The binder covers a largely hydrophobic surface of a Lactobacillaceae hydrolase, where β-strands present aromatic and aliphatic side chains, bordered by loops and a few charged groups. The binder is a nanobody, and both chains are numbered sequentially, without an antibody numbering scheme.

Target: MADKVVAHPLITIANIIWSFNPLTHLPQVLLVKRAYPPFEGHWALPETLLWRDESADAACIRLIKDKIGVRLSNSATEQLATFTDPDRVSGERALAIAYMTFLPTMPQLRAGYGATEVGWFSRLSVKSC

Starting nanobody: QVQLQESGGGLVQAGSSLRLACAATGSTSGIIFMGWYRQAPGKQRGMVAIITVNGRTFYADSVKGRFTISRDNAKNTVYLQMNSLKPEDTATYYCHAFYVPGPISLGVVFAYWGQGTQVTVSS

Structure prediction before any mutation:
């Protein structure tokens, strides 16, 4: 293999948080409206940067607390995948560690740092295929 | 885009079994869970069973112990094994998939539905 530069990526923790709507019984996913670039004003999965002194599992729980005001045990959350493509974030070398979290009861929500709104969604429009 | 095709419905006697299948085609790598919903005439569409990409399963109370959801990852197909069928299981059964298009996800989430397959259980 040719000589390569060692990566120093940002690491983000993203969480697919879902629950059942109590009236329709349809699954819904929790999204936040982003407060800052990139994609300011768009609905997206909640995410946070990984801190130097914490595990990804701990960051995932912190993400839920900080962004939506819900405290969870580690047992509610499962690591789903890591996303490492060099070009996945324009202008940044960034990895994402995605989690999936099931909430048996939809909690009261509040938007936290980095978000202007938070909500439960069954469906969103597609911008492109 | 994702397309869902159900099969396996029919008319059966109470106490019988049926196996529904739902094959997903297209851009399937972003599906995070699939499942089955059902709707009887005059009723709301209701959850029957869901299986996540990690294999965790959820069932409506009315079908626990009688129905089993499973997945064949190689075929992108989910199955609903329906045992000990009752007349109240009569409904149109819809395959459902929740799709998140990418890892950075801009919050674009898709709910895909199949066309439905009829299950009729006579007493």
């Amino acid at each position: 293999m040719a000589d390569k530069v060692v990566a120093h990526p940002l690491i983000t923790i993203a969480n697919i948080i879902w629950s059942f709507n109590p009236l329709t019984h349809l699954p819904q996913v929790l999204l936040v409206k982003r407060a800052y670039p990139p994609f300011e004003g768009h609905w997206a999965l909640p995410e946070t940067l990984l801190w130097r002194d914490e595990s990804a599992d701990a960051a995932c729980i912190r993400l839920i607390k900080d962004k939506i005001g819900v405290r969870l045990s580690n047992s509610a959350t499962e690591q789903l995948a890591t996303f490492t493509d060099p070009d996945r974030v324009s202008g940044e070398r960034a990895l994402a560690i995605a989690y999936m979290t099931f909430l048996p009861t939809m909690p009261q929500l509040r938007a936290g740092y980095g978000a202007t709104e938070v909500g439960w969604f069954s469906r969103l429009s597609v911008k492109s295929c | 885009q994702v397309q869902l095709q159900e099969s396996g419905g029919g008319l059966v006697q109470a106490g019988s079994s049926l196996r529904l299948a739902c094959a997903a085609t297209g851009s399937t790598s972003g599906i995070i869970f699939m499942g089955w919903y059902r709707q009887a005439p005059g009723k709301q569409r209701g959850m029957v069973a869901i299986i996540t990409v990690n294999g965790r399963t959820f069932y409506a109370d009315s079908v626990k112990g009688r129905f089993t959801i499973s997945r064949d990852n190689a075929k992108n197909t989910v199955y609903l094994q329906m045992n000990s069928l009752k007349p109240e299981d009569t409904a149109t059964y819809y395959c459902h998939a929740f799709y998140v298009p990418g890892p950075i996800s801009l919050g674009v989430v898709f709910a895909y539905w199949g066309q439905g397959t009829q299950v009729t259980v006579s007493s």

All structures and binding outcomes here are computational predictions, and none has been measured. Each step mutates the best design so far, called the reference, and is compared with it.

## Step 1: S105G

S105G, in CDR3, performs on a par with the reference in silico. Serine only brushes target A44, and glycine likewise stays at the margin, near R34, A44 and E47. The hydroxyl appears dispensable, and the starting design remains the reference.

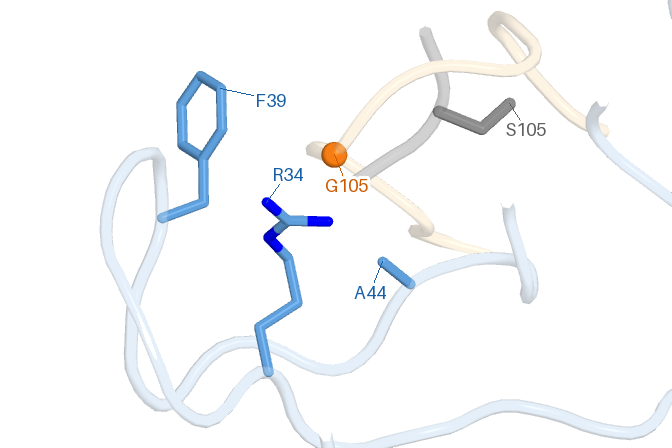
S105G beside target R34, F39 and A44, with the old side chain gray, the new one orange and target residues blue. Each close-up shows one of several predicted models, with close polar atoms joined by dashes; the text follows the consensus of the predictions, so the two can differ.

## Step 2: T52Y and L106W

With T52Y in CDR2 and L106W in CDR3, the design underperforms badly in silico. Originally, T52 rests against target M100 and L106 against target F39. The mutant cannot be placed reliably, so its contacts are unknown. Either large ring might crowd the interface, and neither is kept.

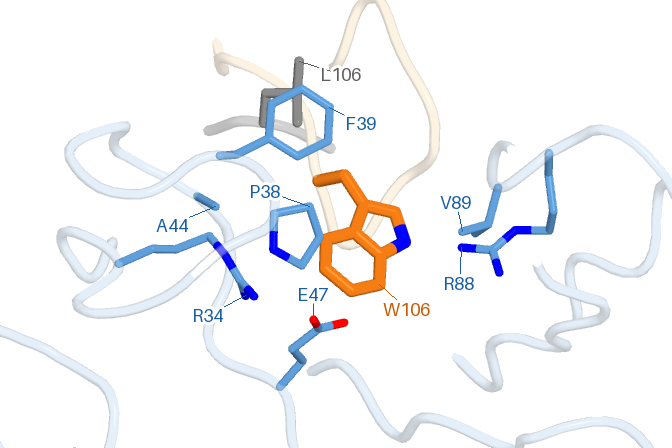
L106W amid target residues including R34, F39 and R88.

## Step 3: L106V and G107S

The CDR3 pair L106V and G107S makes no appreciable computed difference. Valine preserves leucine's contact with target F39, while serine, like glycine, only skims the region around target L31 and L45. The reference stands.

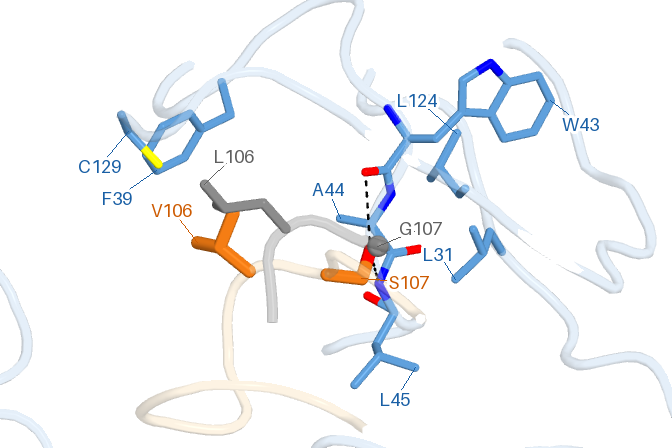
L106V and G107S near target L31, F39, W43 and L45.

## Step 4: F58N and S105V

Combining F58N in CDR2 with S105V in CDR3 underperforms in silico, and both are dropped. No trustworthy pose emerges. F58 had nestled among target W18, F20 and F102, so replacing it with a small polar amide is a likelier cause than altering peripheral S105, though the two are not separated.

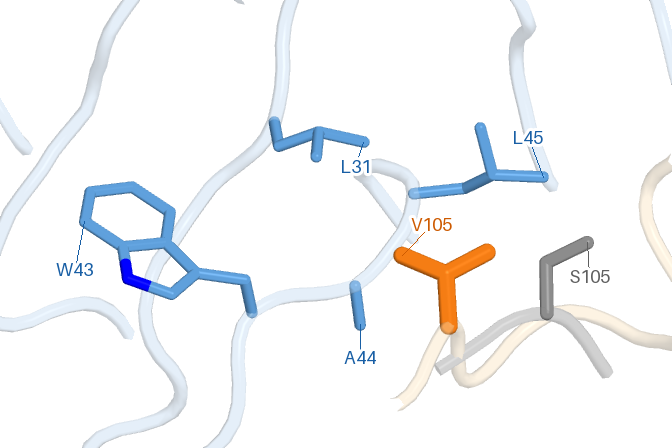
S105V near target L31, W43, A44 and L45.

## Step 5: S105N and A111V

The prediction holds level for S105N and A111V, both in CDR3. Asparagine reaches target F39, while valine, like alanine, hardly meets target S122. The added contact brings no evident benefit, and the reference is unchanged.

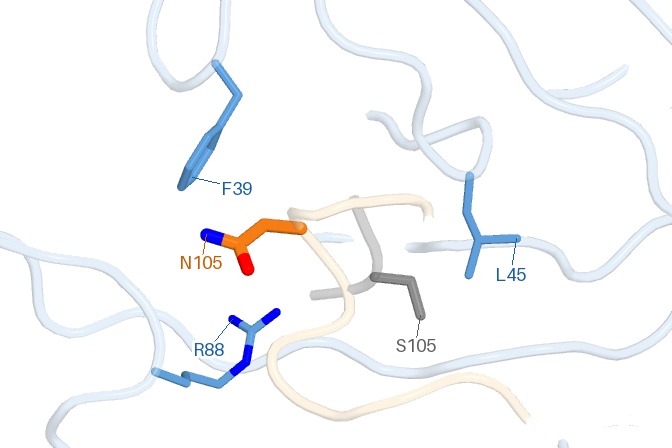
S105N with target F39, L45 and R88.

## Step 6: I104L and V109A

I104L and V109A, again in CDR3, match the reference in silico and are not adopted. Position 104 stays loosely associated with target R88. Alanine gives up valine's contact with target V29, which suggests that this contact contributes little here.

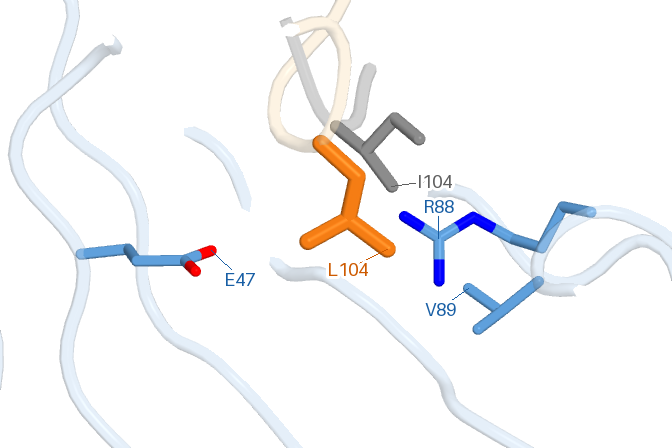
I104L beside target E47, R88 and V89.

## Step 7: R56W

R56W, in CDR2, outperforms the reference in silico and replaces it. Arginine lies against target F102 alone, whereas tryptophan spreads across A76, T77, E78, M100 and F102. Its broad, flat ring probably covers this partly nonpolar strand surface better than a flexible, charged chain can. Binder V53 and V109 also gain contacts, with target L80 and R123 respectively.

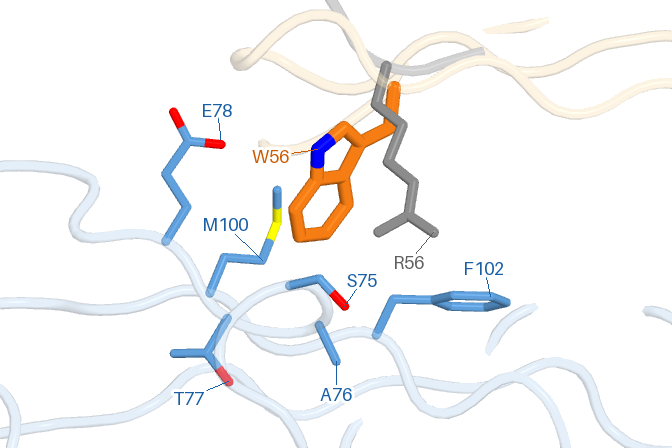
R56W with target A76, T77, E78, M100 and F102.

## Step 8: F33L and A111D

Adding F33L in CDR1 and A111D in CDR3 outperforms the R56W design in silico, giving a new reference. Leucine keeps phenylalanine's partners, target W18 and P27, and aspartate remains marginal near target S122. Elsewhere, binder I32 gains target M100 and binder F98 gains target Q28, while V109 loses R123. The smaller leucine may let its neighbours settle closer, but the credit belongs to the pair.

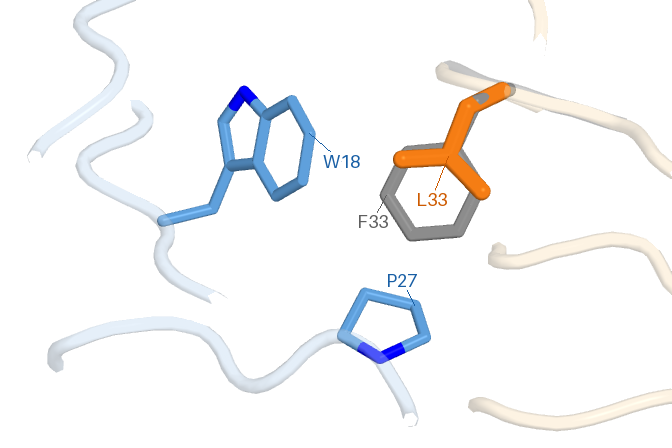
F33L next to target W18 and P27.

## Step 9: L106N and V109P

In silico, the CDR3 mutations L106N and V109P together outperform the reference, and both are carried forward. Asparagine loosens leucine's contact with target H42. Proline lies against target V29 and L31, where valine had come to merely graze R123. Binder W56 also gains a hydrogen bond to target E78. Proline may steady the loop over a hydrophobic patch, although its effect is not isolated.

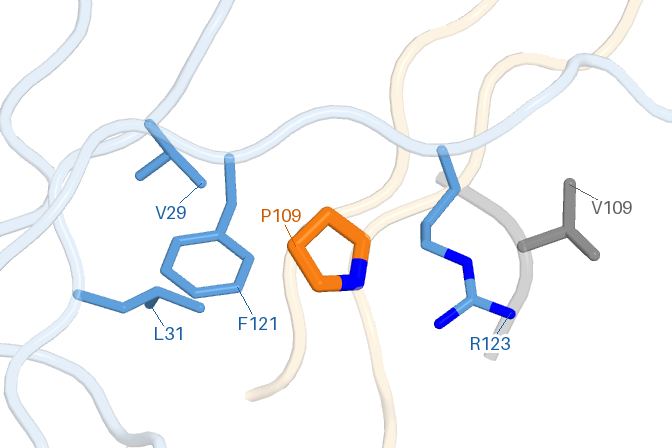
V109P with target V29, L31, F121 and R123.

## Step 10: F58M and N106Q

F58M in CDR2 with N106Q in CDR3 underperforms by a wide computed margin and is discarded. Methionine retains target F20 and F102 but loses W18, and binder W56 loses its hydrogen bond to E78. Glutamine, like asparagine, makes only glancing contact. Together with step 4, this suggests that position 58 needs its ring, though both tests include a second mutation.

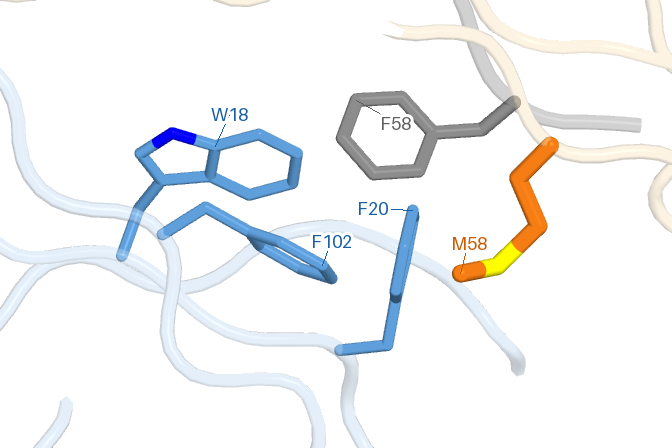
F58M beside target W18, F20 and F102.

## Step 11: L33K

The single CDR1 mutation L33K underperforms severely in silico, so leucine stays. Lysine still touches target W18 and P27, but framework Y37 loses target H25 and CDR3 H96 loses target L26. Since both phenylalanine and leucine are accommodated here, the likely cost is burying a charge among nonpolar groups.

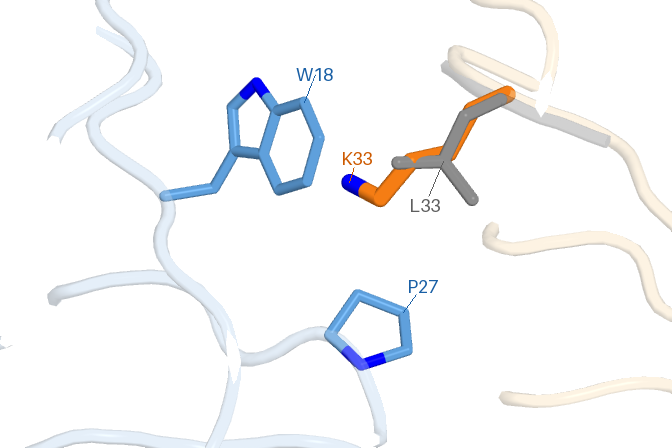
L33K next to target W18 and P27.

## Step 12: G102A and Y112F

G102A and Y112F, in CDR3, leave the predicted outcome essentially unchanged. Alanine's methyl group meets target F83, which glycine only approaches. Tyrosine has no stable partner, and phenylalanine just brushes target S125. The reference is retained.

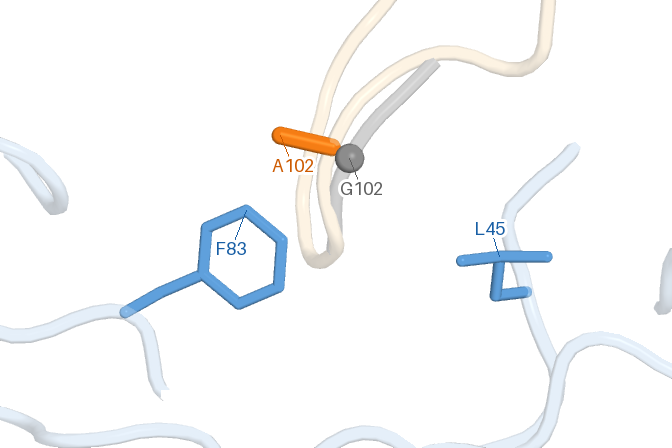
G102A near target L45 and F83.

## Step 13: W56I and P109D

The design carrying W56I in CDR2 and P109D in CDR3 underperforms in silico and is set aside. Isoleucine holds none of tryptophan's contacts, including the hydrogen bond to target E78. Aspartate leaves target V29 and L31 for a salt bridge with R123, and the binder shifts. The new charge pair apparently cannot offset the lost packing.

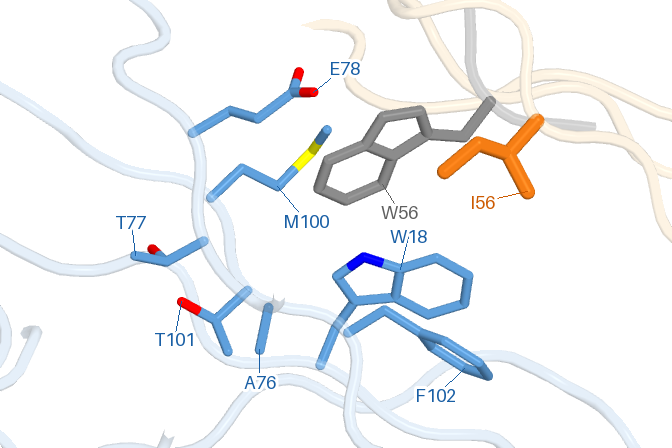
W56I with target residues including E78, M100 and F102.

## Step 14: F98L and P109D

Pairing P109D with F98L, also in CDR3, underperforms in silico, and neither is kept. Leucine holds target P27 and V29 but loses Q28, and aspartate again trades V29 and L31 for R123. The binder shifts, forming backbone hydrogen bonds with target W43 and L45 while W56 loses its bond to E78. P109D is a shared suspect in this step and the previous one, but is never tested alone.

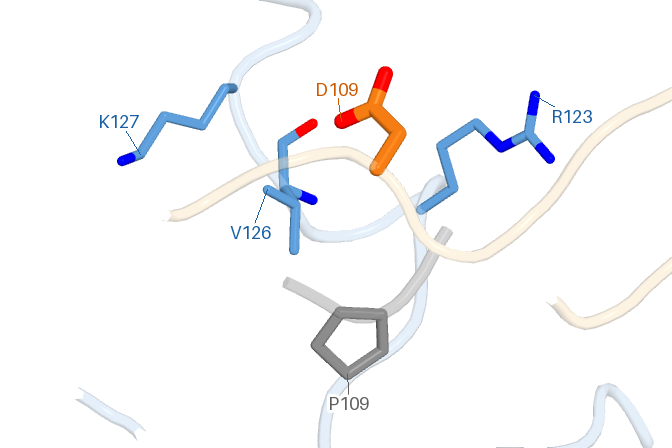
P109D near target R123, V126 and K127.

## Step 15: N106P and D111N

For N106P and D111N, in CDR3, the computed result is about even with the reference, which stays. Proline firms up contact with target F39 and H42, and asparagine hydrogen-bonds to the backbone of target S122, which aspartate only skirts. Losses elsewhere, including binder P103 against target L45, may cancel these gains.

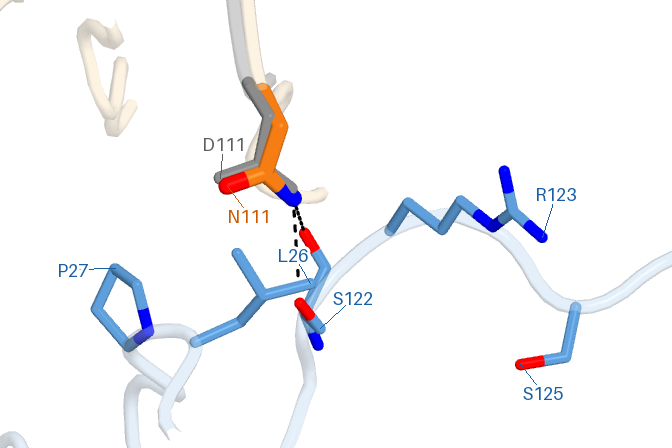
D111N with target P27, S122, R123 and S125.

## The resulting design

The best design is that of step 9, carrying F33L, R56W, L106N, V109P and A111D. It far outperforms the starting nanobody in silico, with a confidently predicted interface.

Final sequence: QVQLQESGGGLVQAGSSLRLACAATGSTSGIILMGWYRQAPGKQRGMVAIITVNGWTFYADSVKGRFTISRDNAKNTVYLQMNSLKPEDTATYYCHAFYVPGPISNGVPFDYWGQGTQVTVSS

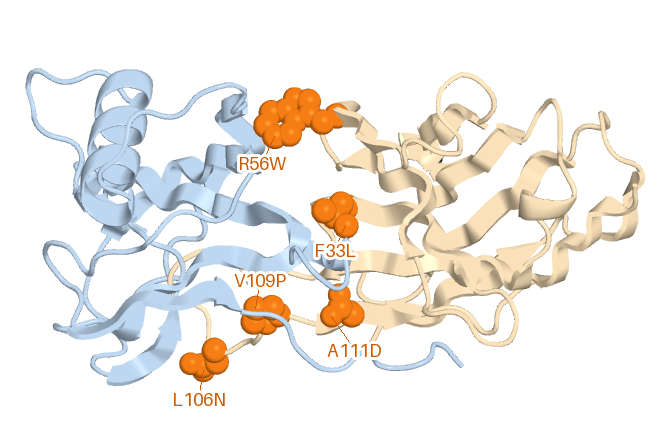
The final complex, with the target pale blue, the binder pale orange and side chains that differ from the start as orange spheres.

## What this target wants

The predictions favor nonpolar coverage of the target's strands. The clearest single-mutation evidence supports tryptophan at binder position 56, spanning target A76 to E78, M100 and F102, and an uncharged, hydrophobic residue such as leucine at 33, against W18 and P27. Paired mutations point, less firmly, to phenylalanine at 58 among target W18, F20 and F102, phenylalanine at 98 over P27 to V29, and proline at 109 on V29 and L31.

Binder positions 104 to 107, 111 and 112 accept several substitutions, and extra contacts there bring no clear predicted gain. The models argue against lysine at 33 and, more tentatively, against aspartate at 109, removing the rings at 56 or 58, and placing bulky aromatics at 52 and 106 together.